# Designing a minibinder against a Rhodococcus chemotaxis protein

The target is a chemotaxis protein from Rhodococcus, or possibly one domain of it. Its site is a long, mostly helical surface where leucines and alanines lie among polar and charged residues.

Target sequence: MTLTSSLDQASSTIHDAGLRIQSLQSTLDGTKRDLAQTQEELARLALVLDTYAAATEAGQPAEGNQLRLISGALAAAAQSLTKSSDALRDDVIAGI

Starting binder, 83 residues: KKKKKAKKEAEPPEKLIRELQRVIAILRIAARRLERSSSSPQAQTIVAFIDGIIDRLMSTAEKLKEPEEFLEDLASFEELVEN

Co-folded model of the target and the binder:
């Protein structure tokens, strides 16, 4: 009588855990896409700033140098996001 | 003795959240320096772009805290996150 009820409860608990794992994986996948898009934007911004820095260096060498350092920081940030996005892929561990 | 999951613990949401916060800090410093180094309209546009990216990364970091909380609740994950 209650044996069947205990098995049903265990089965429901397992299914609930599976649904929570799937939800977690969906959230991580969305985050990965957001980070990749942000990385692309940062890389593009770094190129724009580098171009501006080159134009500025012609008349204002110290200011141009500062802009180049900032561009380098943006590029480094973009690379860090790529590394973080790759690490997120591995942590999914097949939805486990 | 090596950590129970040295590689995996380093890669779960906690490490990613720290990496994002580090990037955000770098971007804030970069935006401030750019603003001080130039007052041109082009520089102001780039500062606005950086601020928008910072907002987006902060939102991403907040979303990641929910998965980290879920992982820590799973009893079978302790060897993945911490003792």
């Amino acid at each position: 009588m209650t044996l069947t009820s205990s098995l049903d409860q265990a089965s429901s608990t397992i299914h609930d855990a599976g649904l929570r794992i799937q939800s977690l994986q969906s959230t991580l996948d969305g985050t990965k896409r957001d980070l990749a898009q942000t990385q692309e934007e940062l890389a593009r911004l770094a190129l724009v700033l580098d171009t501006y820095a080159a134009a500025t260096e012609a008349g204002q060498p110290a200011e141009g140098n500062q802009l180049r350092l900032i561009s380098g920081a943006l590029a480094a940030a973009a690379q860090s996001l790529t590394k973080s996005s790759d690490a997120l892929r591995d942590d999914v561990i097949a939805g486990i | 003795k090596k950590k129970k999951k040295a590689k995996k613990e380093a890669e779960p949401p906690e490490k990613l959240i720290r990496e994002l916060q580090r990037v955000i800090a770098i971007l804030r410093i970069a935006a401030r320096r750019l603003e001080r180094s130039s007052s041109s309209p082009q520089a102001q546009t780039i500062v606005a772009f950086i601020d928008g990216i910072i907002d987006r990364l902060m939102s991403t970091a907040e979303k990641l805290k929910e998965p980290e909380e879920f992982l820590e609740d799973l009893a079978s994950f302790e060897e993945l996150v911490e003792n």

All structures and binding changes here are computed, and none has been checked by measurement. The starting binder meets the target mainly through its helices 2 and 3. Each variant makes substitutions in the current lead, the best binder so far.

1. The L27N, R56Q form is predicted to perform worse against the target than the starting design. Originally, Leu27 on binder helix 2 rests against target Leu42, and Arg56 on helix 3 forms a salt bridge with target Glu41. The variant cannot be placed reliably, so a cost from losing either contact is only an inference.

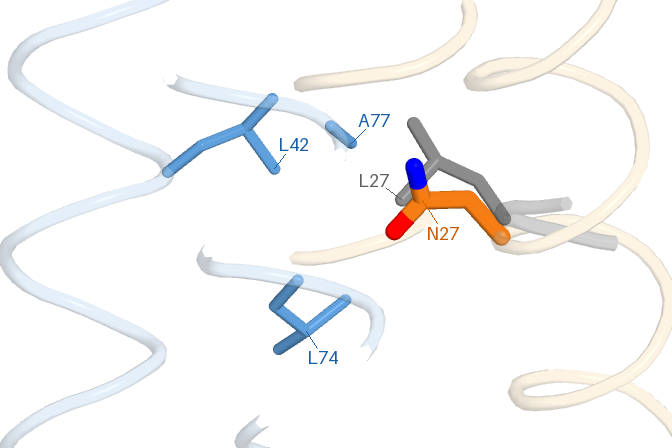
L27N laid onto the earlier pose near target Leu42, Leu74 and Ala77, with the old side chain gray, the new one orange and target residues blue. In every panel, a dashed line is a polar contact in that particular model; the discussion ignores those that don't recur across predictions.

2. If the binder takes on E19I, its predicted engagement is greatly enhanced. On helix 2, Glu19 hydrogen-bonds to target Ser80, whereas isoleucine lies against both Ser80 and Leu81. Binder Leu20, Val23 and Ile26 also gain contacts, though a hydrogen bond to target Tyr52 is among the losses. A nonpolar side chain probably suits the Leu81 patch better than a carboxylate, which is costly to strip of water. This becomes the current lead.

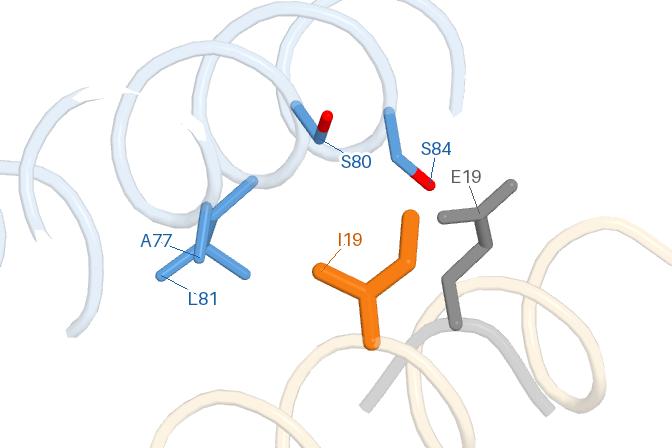
E19I with target Ala77, Ser80, Leu81 and Ser84.

3. Introducing R56K and F70D leaves predicted affinity about unchanged. Binder Lys56 keeps the positive charge and the salt bridge to target Glu41. Further along helix 3, Phe70 covers target Arg20, Ile21 and Leu24, while aspartate reaches only Leu24, suggesting that the ring is dispensable. Neither substitution is kept.

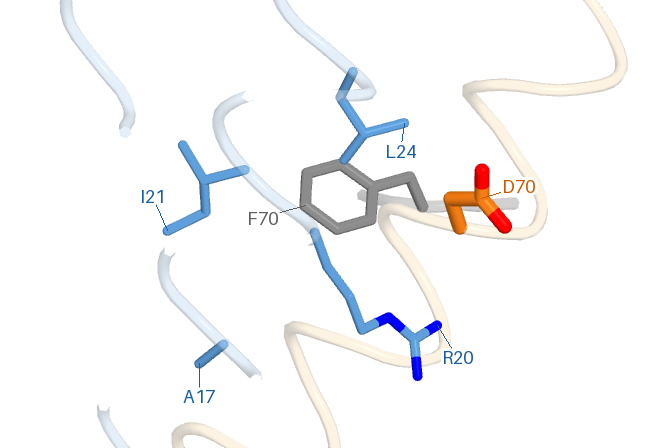
F70D with target Ala17, Arg20, Ile21 and Leu24.

4. For the P12L, F49Y, E66K variant, predicted affinity falls. Leu12 on binder helix 2 adds target Ala87 to proline's contacts. On helix 3, Tyr49 hydrogen-bonds to the backbone of target Glu41 but gives up packing on Arg44, and binder Lys66 finds no lasting partner. Binder Ile19 and Ile26 lose target Ser80 and Ala73, respectively, which may matter, but no single substitution can be blamed.

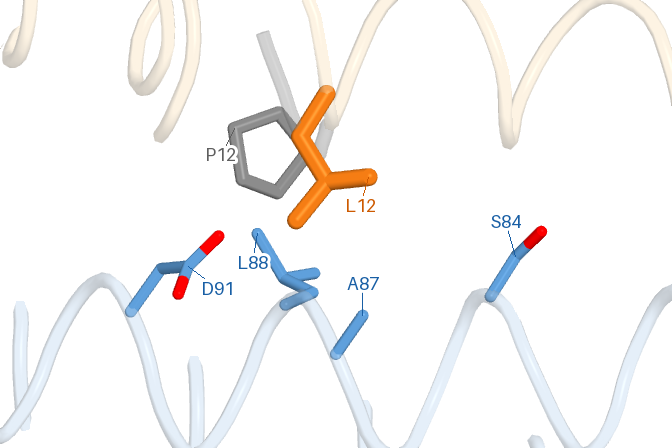
P12L with target Ser84, Ala87, Leu88 and Asp91.

5. Once L16F, F49W and F70L are in the sequence, affinity is expected to be lower. Binder Phe16 extends beyond target Ser84 and Leu88 to Leu35, Leu81 and Ser85, and binder Trp49 adds target Val48 and a hydrogen bond to Glu41. Binder Leu70 retains only target Leu24, and the salt bridge from binder Arg33 to target Glu63 disappears. The larger rings may disturb the overall fit despite touching more.

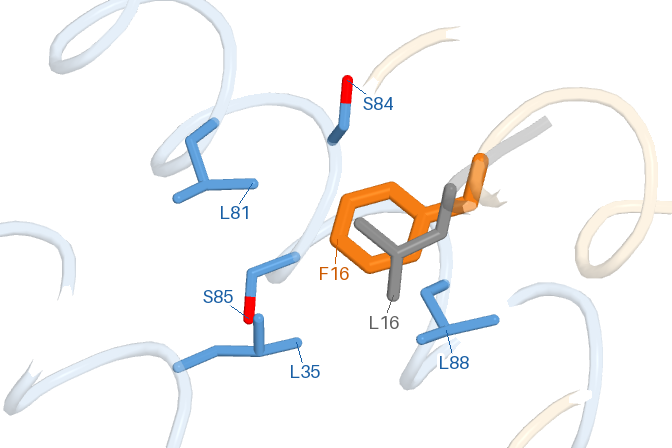
L16F with target Leu35, Leu81, Ser84, Ser85 and Leu88.

6. The A6Y form is predicted to perform on a par with the current lead and is not kept. Ala6, on binder helix 1, has no stable target contact, and tyrosine only grazes target Gly95, probably too little to matter.

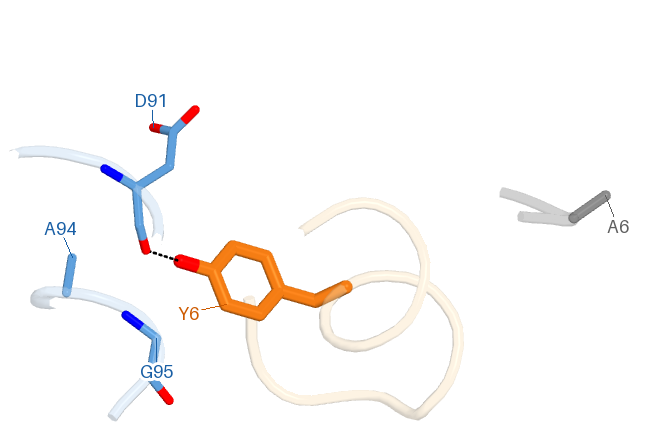
A6Y near target Asp91, Ala94 and Gly95, with the old binder laid onto the new pose.

7. With F70Y, modelled engagement is preserved. Tyrosine still leans on target Arg20 and Ile21 and hydrogen-bonds to the backbone of Ala17 and Ile21, while binder Leu71 takes over the contact with target Leu24. The new bonds may merely replace bonds to water. The lead is unchanged.

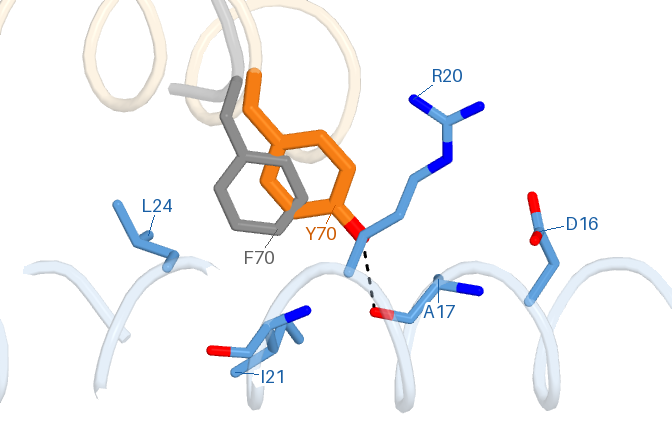
F70Y with target Ala17, Arg20, Ile21 and Leu24.

8. Introducing K65E, P67L and F70L into helix 3 increases predicted affinity. Binder position 67 moves from target Leu24 and Leu28 to Thr27, Leu28 and Leu88. Binder Leu70 settles on target Ser23, Leu24 and Thr27, and binder Leu71 joins it on Leu24. Position 65 has no stable target contact before or after. Replacing proline may improve both the helix and its nonpolar packing, but that effect is not isolated. All three substitutions are carried forward.

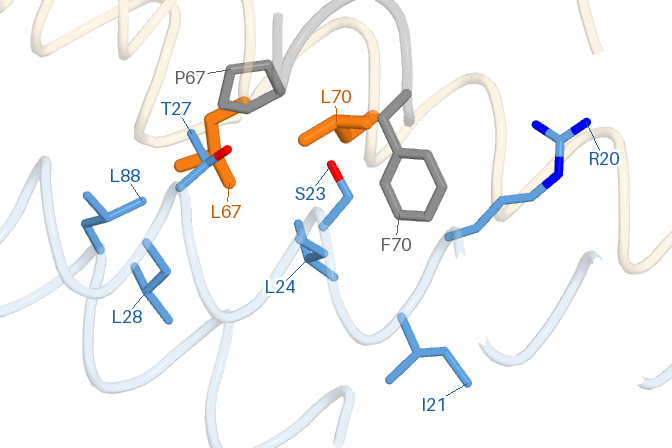
F70L and P67L with target Ser23, Leu24, Thr27, Leu28 and Leu88.

9. For the I53L variant, computed affinity stays level. This helix 3 side chain remains on target Glu41 and trades Leu45 for Leu42, apparently an even exchange of nonpolar contacts. The lead keeps Ile53.

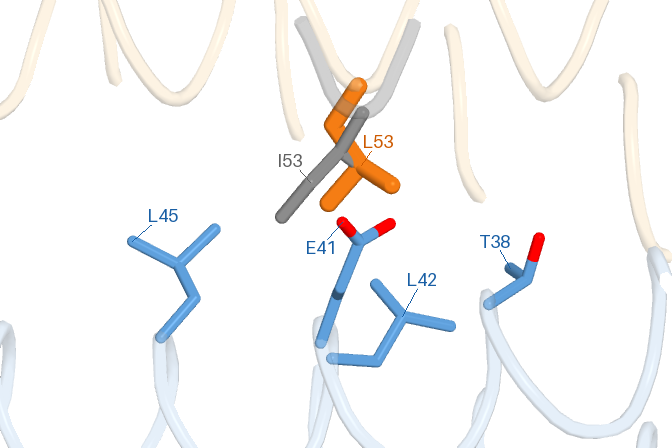
I53L with target Thr38, Glu41, Leu42 and Leu45.

10. Once R33V is in helix 2, affinity is expected to be about the same. Arginine's salt bridge to target Glu63 goes, while valine keeps Gln66 and reaches target Leu67. Binder Ala30 also settles against target Ile70, so nonpolar packing may offset the lost charge pair. The lead keeps Arg33.

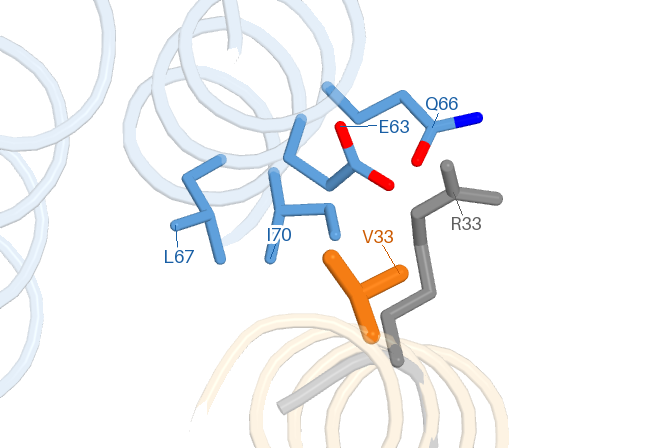
R33V with target Glu63, Gln66, Leu67 and Ile70.

11. The I29F, A30V, R33N form is predicted to perform far worse than the current lead. On binder helix 2, Val30 sits more firmly on target Ile70 than alanine does, but Phe29 only brushes target Gln66. Binder Asn33 loses target Glu63 and Gln66 and, unlike valine there, supplies nothing in exchange. Binder Ile26, Leu34 and Ser37 lose contacts too, suggesting that the combination loosens this whole stretch.

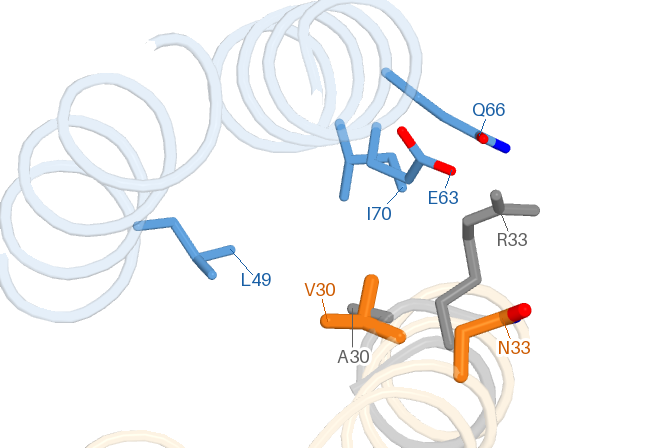
R33N and A30V with target Leu49, Glu63, Gln66 and Ile70.

12. If the binder takes on I53L and R56Q, its predicted engagement holds steady. Binder Leu53 adds target Leu42, while binder Gln56 exchanges the salt bridge with target Glu41 for contact with Gln37 and a hydrogen bond to Thr38. The bridge thus looks replaceable, which casts suspicion on L27N in the first variant, although the backgrounds differ. Neither substitution is kept.

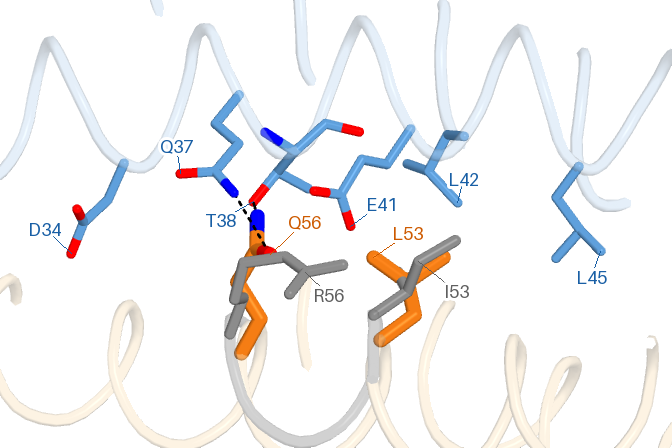
R56Q and I53L with target Gln37, Thr38, Glu41, Leu42 and Leu45.

13. Introducing L16N and L57Y decreases predicted affinity. Binder Leu16 spans target Ser84, Ser85 and Leu88, whereas asparagine holds only Ser84, with a hydrogen bond. On helix 3, Tyr57 reaches beyond target Thr38 to Glu41 and Leu42, hydrogen-bonding to Glu41 and the Thr38 backbone, while binder Phe49 and Ile53 lose contacts. The new polar bonds apparently do not repay the lost packing.

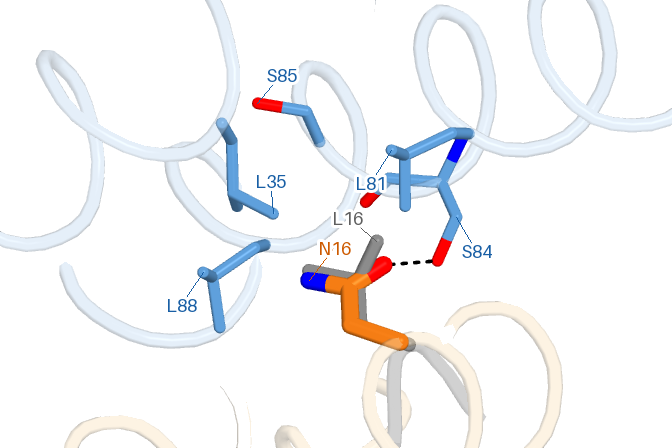
L16N with target Leu35, Leu81, Ser84, Ser85 and Leu88.

14. For the K5G variant, modelled affinity stays level. Neither lysine nor glycine at this helix 1 position touches the target consistently, which probably explains the indifference. The lead keeps Lys5.

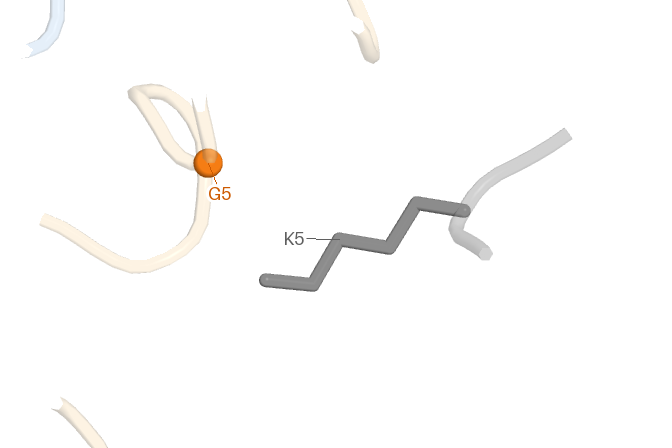
K5G, with the old binder laid onto the new pose and no target residue close enough to draw.

15. Once I19S, S40F and R56Y are in the sequence, affinity is expected to be far lower. Binder Ser19 gives up target Ser80 and Leu81 for a hydrogen bond to Ser84. In the binder's loop, Phe40 lies on target Leu49 and Tyr52, while binder Tyr56 leaves target Glu41 for Thr31 and Asp34. The binder shifts, and its Val23, Ile26 and Leu27 lose contacts with target leucines. Removing Ile19 plausibly contributes, given the effect of E19I, but the other substitutions may too.

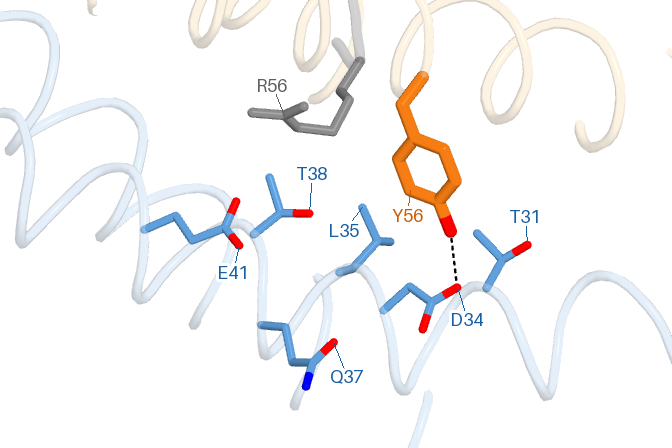
R56Y with target Thr31, Asp34, Thr38 and Glu41.

16. The I46S, R56H, L64Q form is computed to perform far worse than the current lead. In the lead's helix 3, Ile46 rests on target Val48 and Tyr52, Arg56 pairs with target Glu41, and Leu64 meets target Thr31. No dependable arrangement emerges for the variant, so its contacts cannot explain the result. Making nonpolar positions polar along one helix face is a plausible cause.

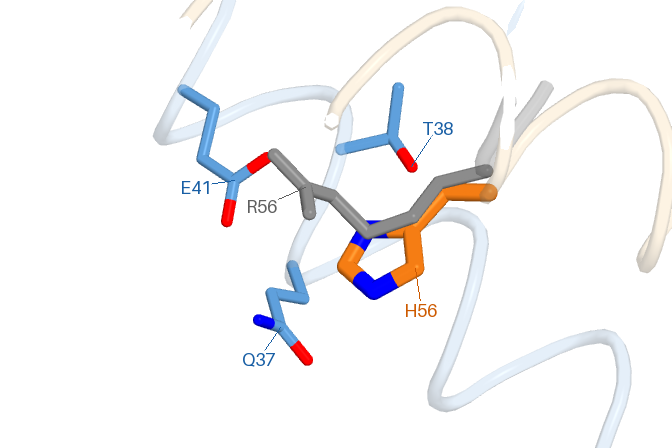
R56H with target Gln37, Thr38 and Glu41.

17. With L64F, predicted engagement is preserved. The ring keeps leucine's contact with target Thr31 and adds Leu35 and Leu88. There seems to be room for it, but the extra packing brings no clear gain, and the lead keeps Leu64.

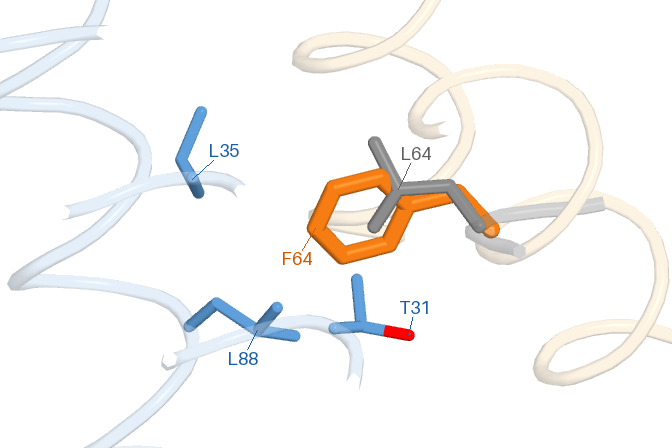
L64F with target Thr31, Leu35 and Leu88.

18. Introducing K63R into helix 3 leaves computed affinity essentially unchanged. Arginine retains the salt bridge to target Asp34 while its packing moves to Gly30 and Thr31. Either positive side chain appears to serve, and the lead keeps Lys63.

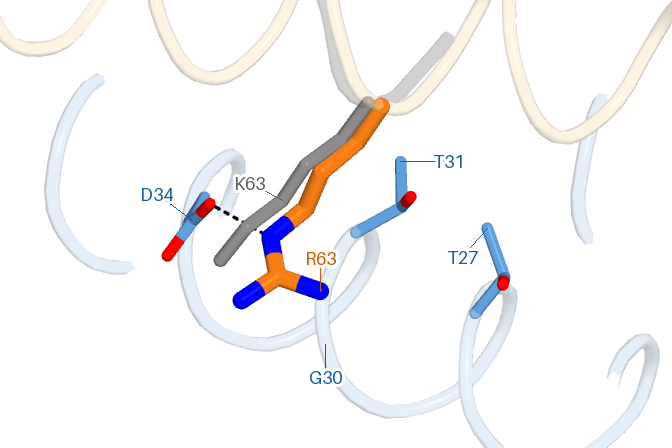
K63R with target Thr27, Gly30, Thr31 and Asp34.

19. For the V23I, T60N variant, predicted affinity rises. On helix 2, the slightly longer Ile23 keeps target Leu42 and Ala77 and also reaches Leu81. On helix 3, Asn60 keeps target Leu35, leaves Asp34 and hydrogen-bonds to Thr38. Fuller nonpolar packing and a well-placed amide may both help, though their shares cannot be separated. Both are carried forward.

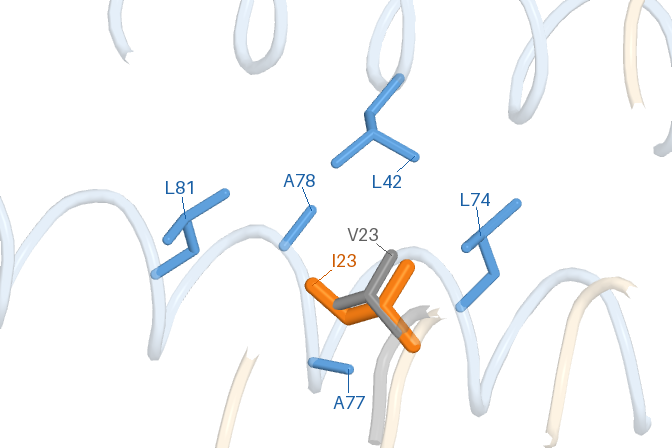
V23I with target Leu42, Leu74, Ala77, Ala78 and Leu81.

This last variant is the best overall. It carries E19I, V23I, T60N, K65E, P67L and F70L, has a confidently modelled interface, and is predicted to bind far better than the starting design.

Final binder: KKKKKAKKEAEPPEKLIRILQRIIAILRIAARRLERSSSSPQAQTIVAFIDGIIDRLMSNAEKLEELEELLEDLASFEELVEN

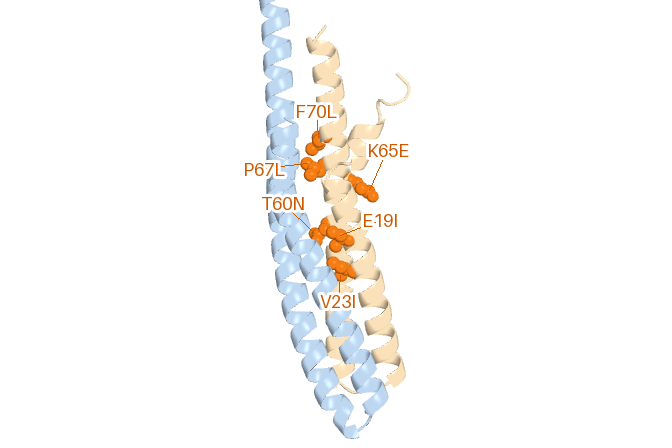
The whole final complex, with the target pale blue, the binder pale orange and side chains that differ from the start as orange spheres.

The predictions favor an aliphatic face on binder helix 2, where Leu16, Ile19, Leu20, Ile23, Ile26 and Leu27 cover the target's surface around Leu42, Leu74, Ala77, Leu81 and Leu88. Isoleucine at 19 is the only gain traced to a single substitution. On helix 3, they favor nonpolar side chains at 46, 49, 50, 53, 57 and 64 and, as parts of successful combinations, leucines at 67 and 70 and asparagine at 60 beside target Thr38.

Binder positions 33, 56 and 63 pair positive charges with target Glu63, Glu41 and Asp34, although valine at 33 and glutamine at 56 are tolerated, each making other contacts. The helix 1 positions tried matter little. With the caution that the evidence comes from combined substitutions, the predictions argue against polar replacements at binder positions 16, 19, 27, 46 and 64, and against bulkier aromatics at 16, 49 and 57, even where these add contacts or hydrogen bonds.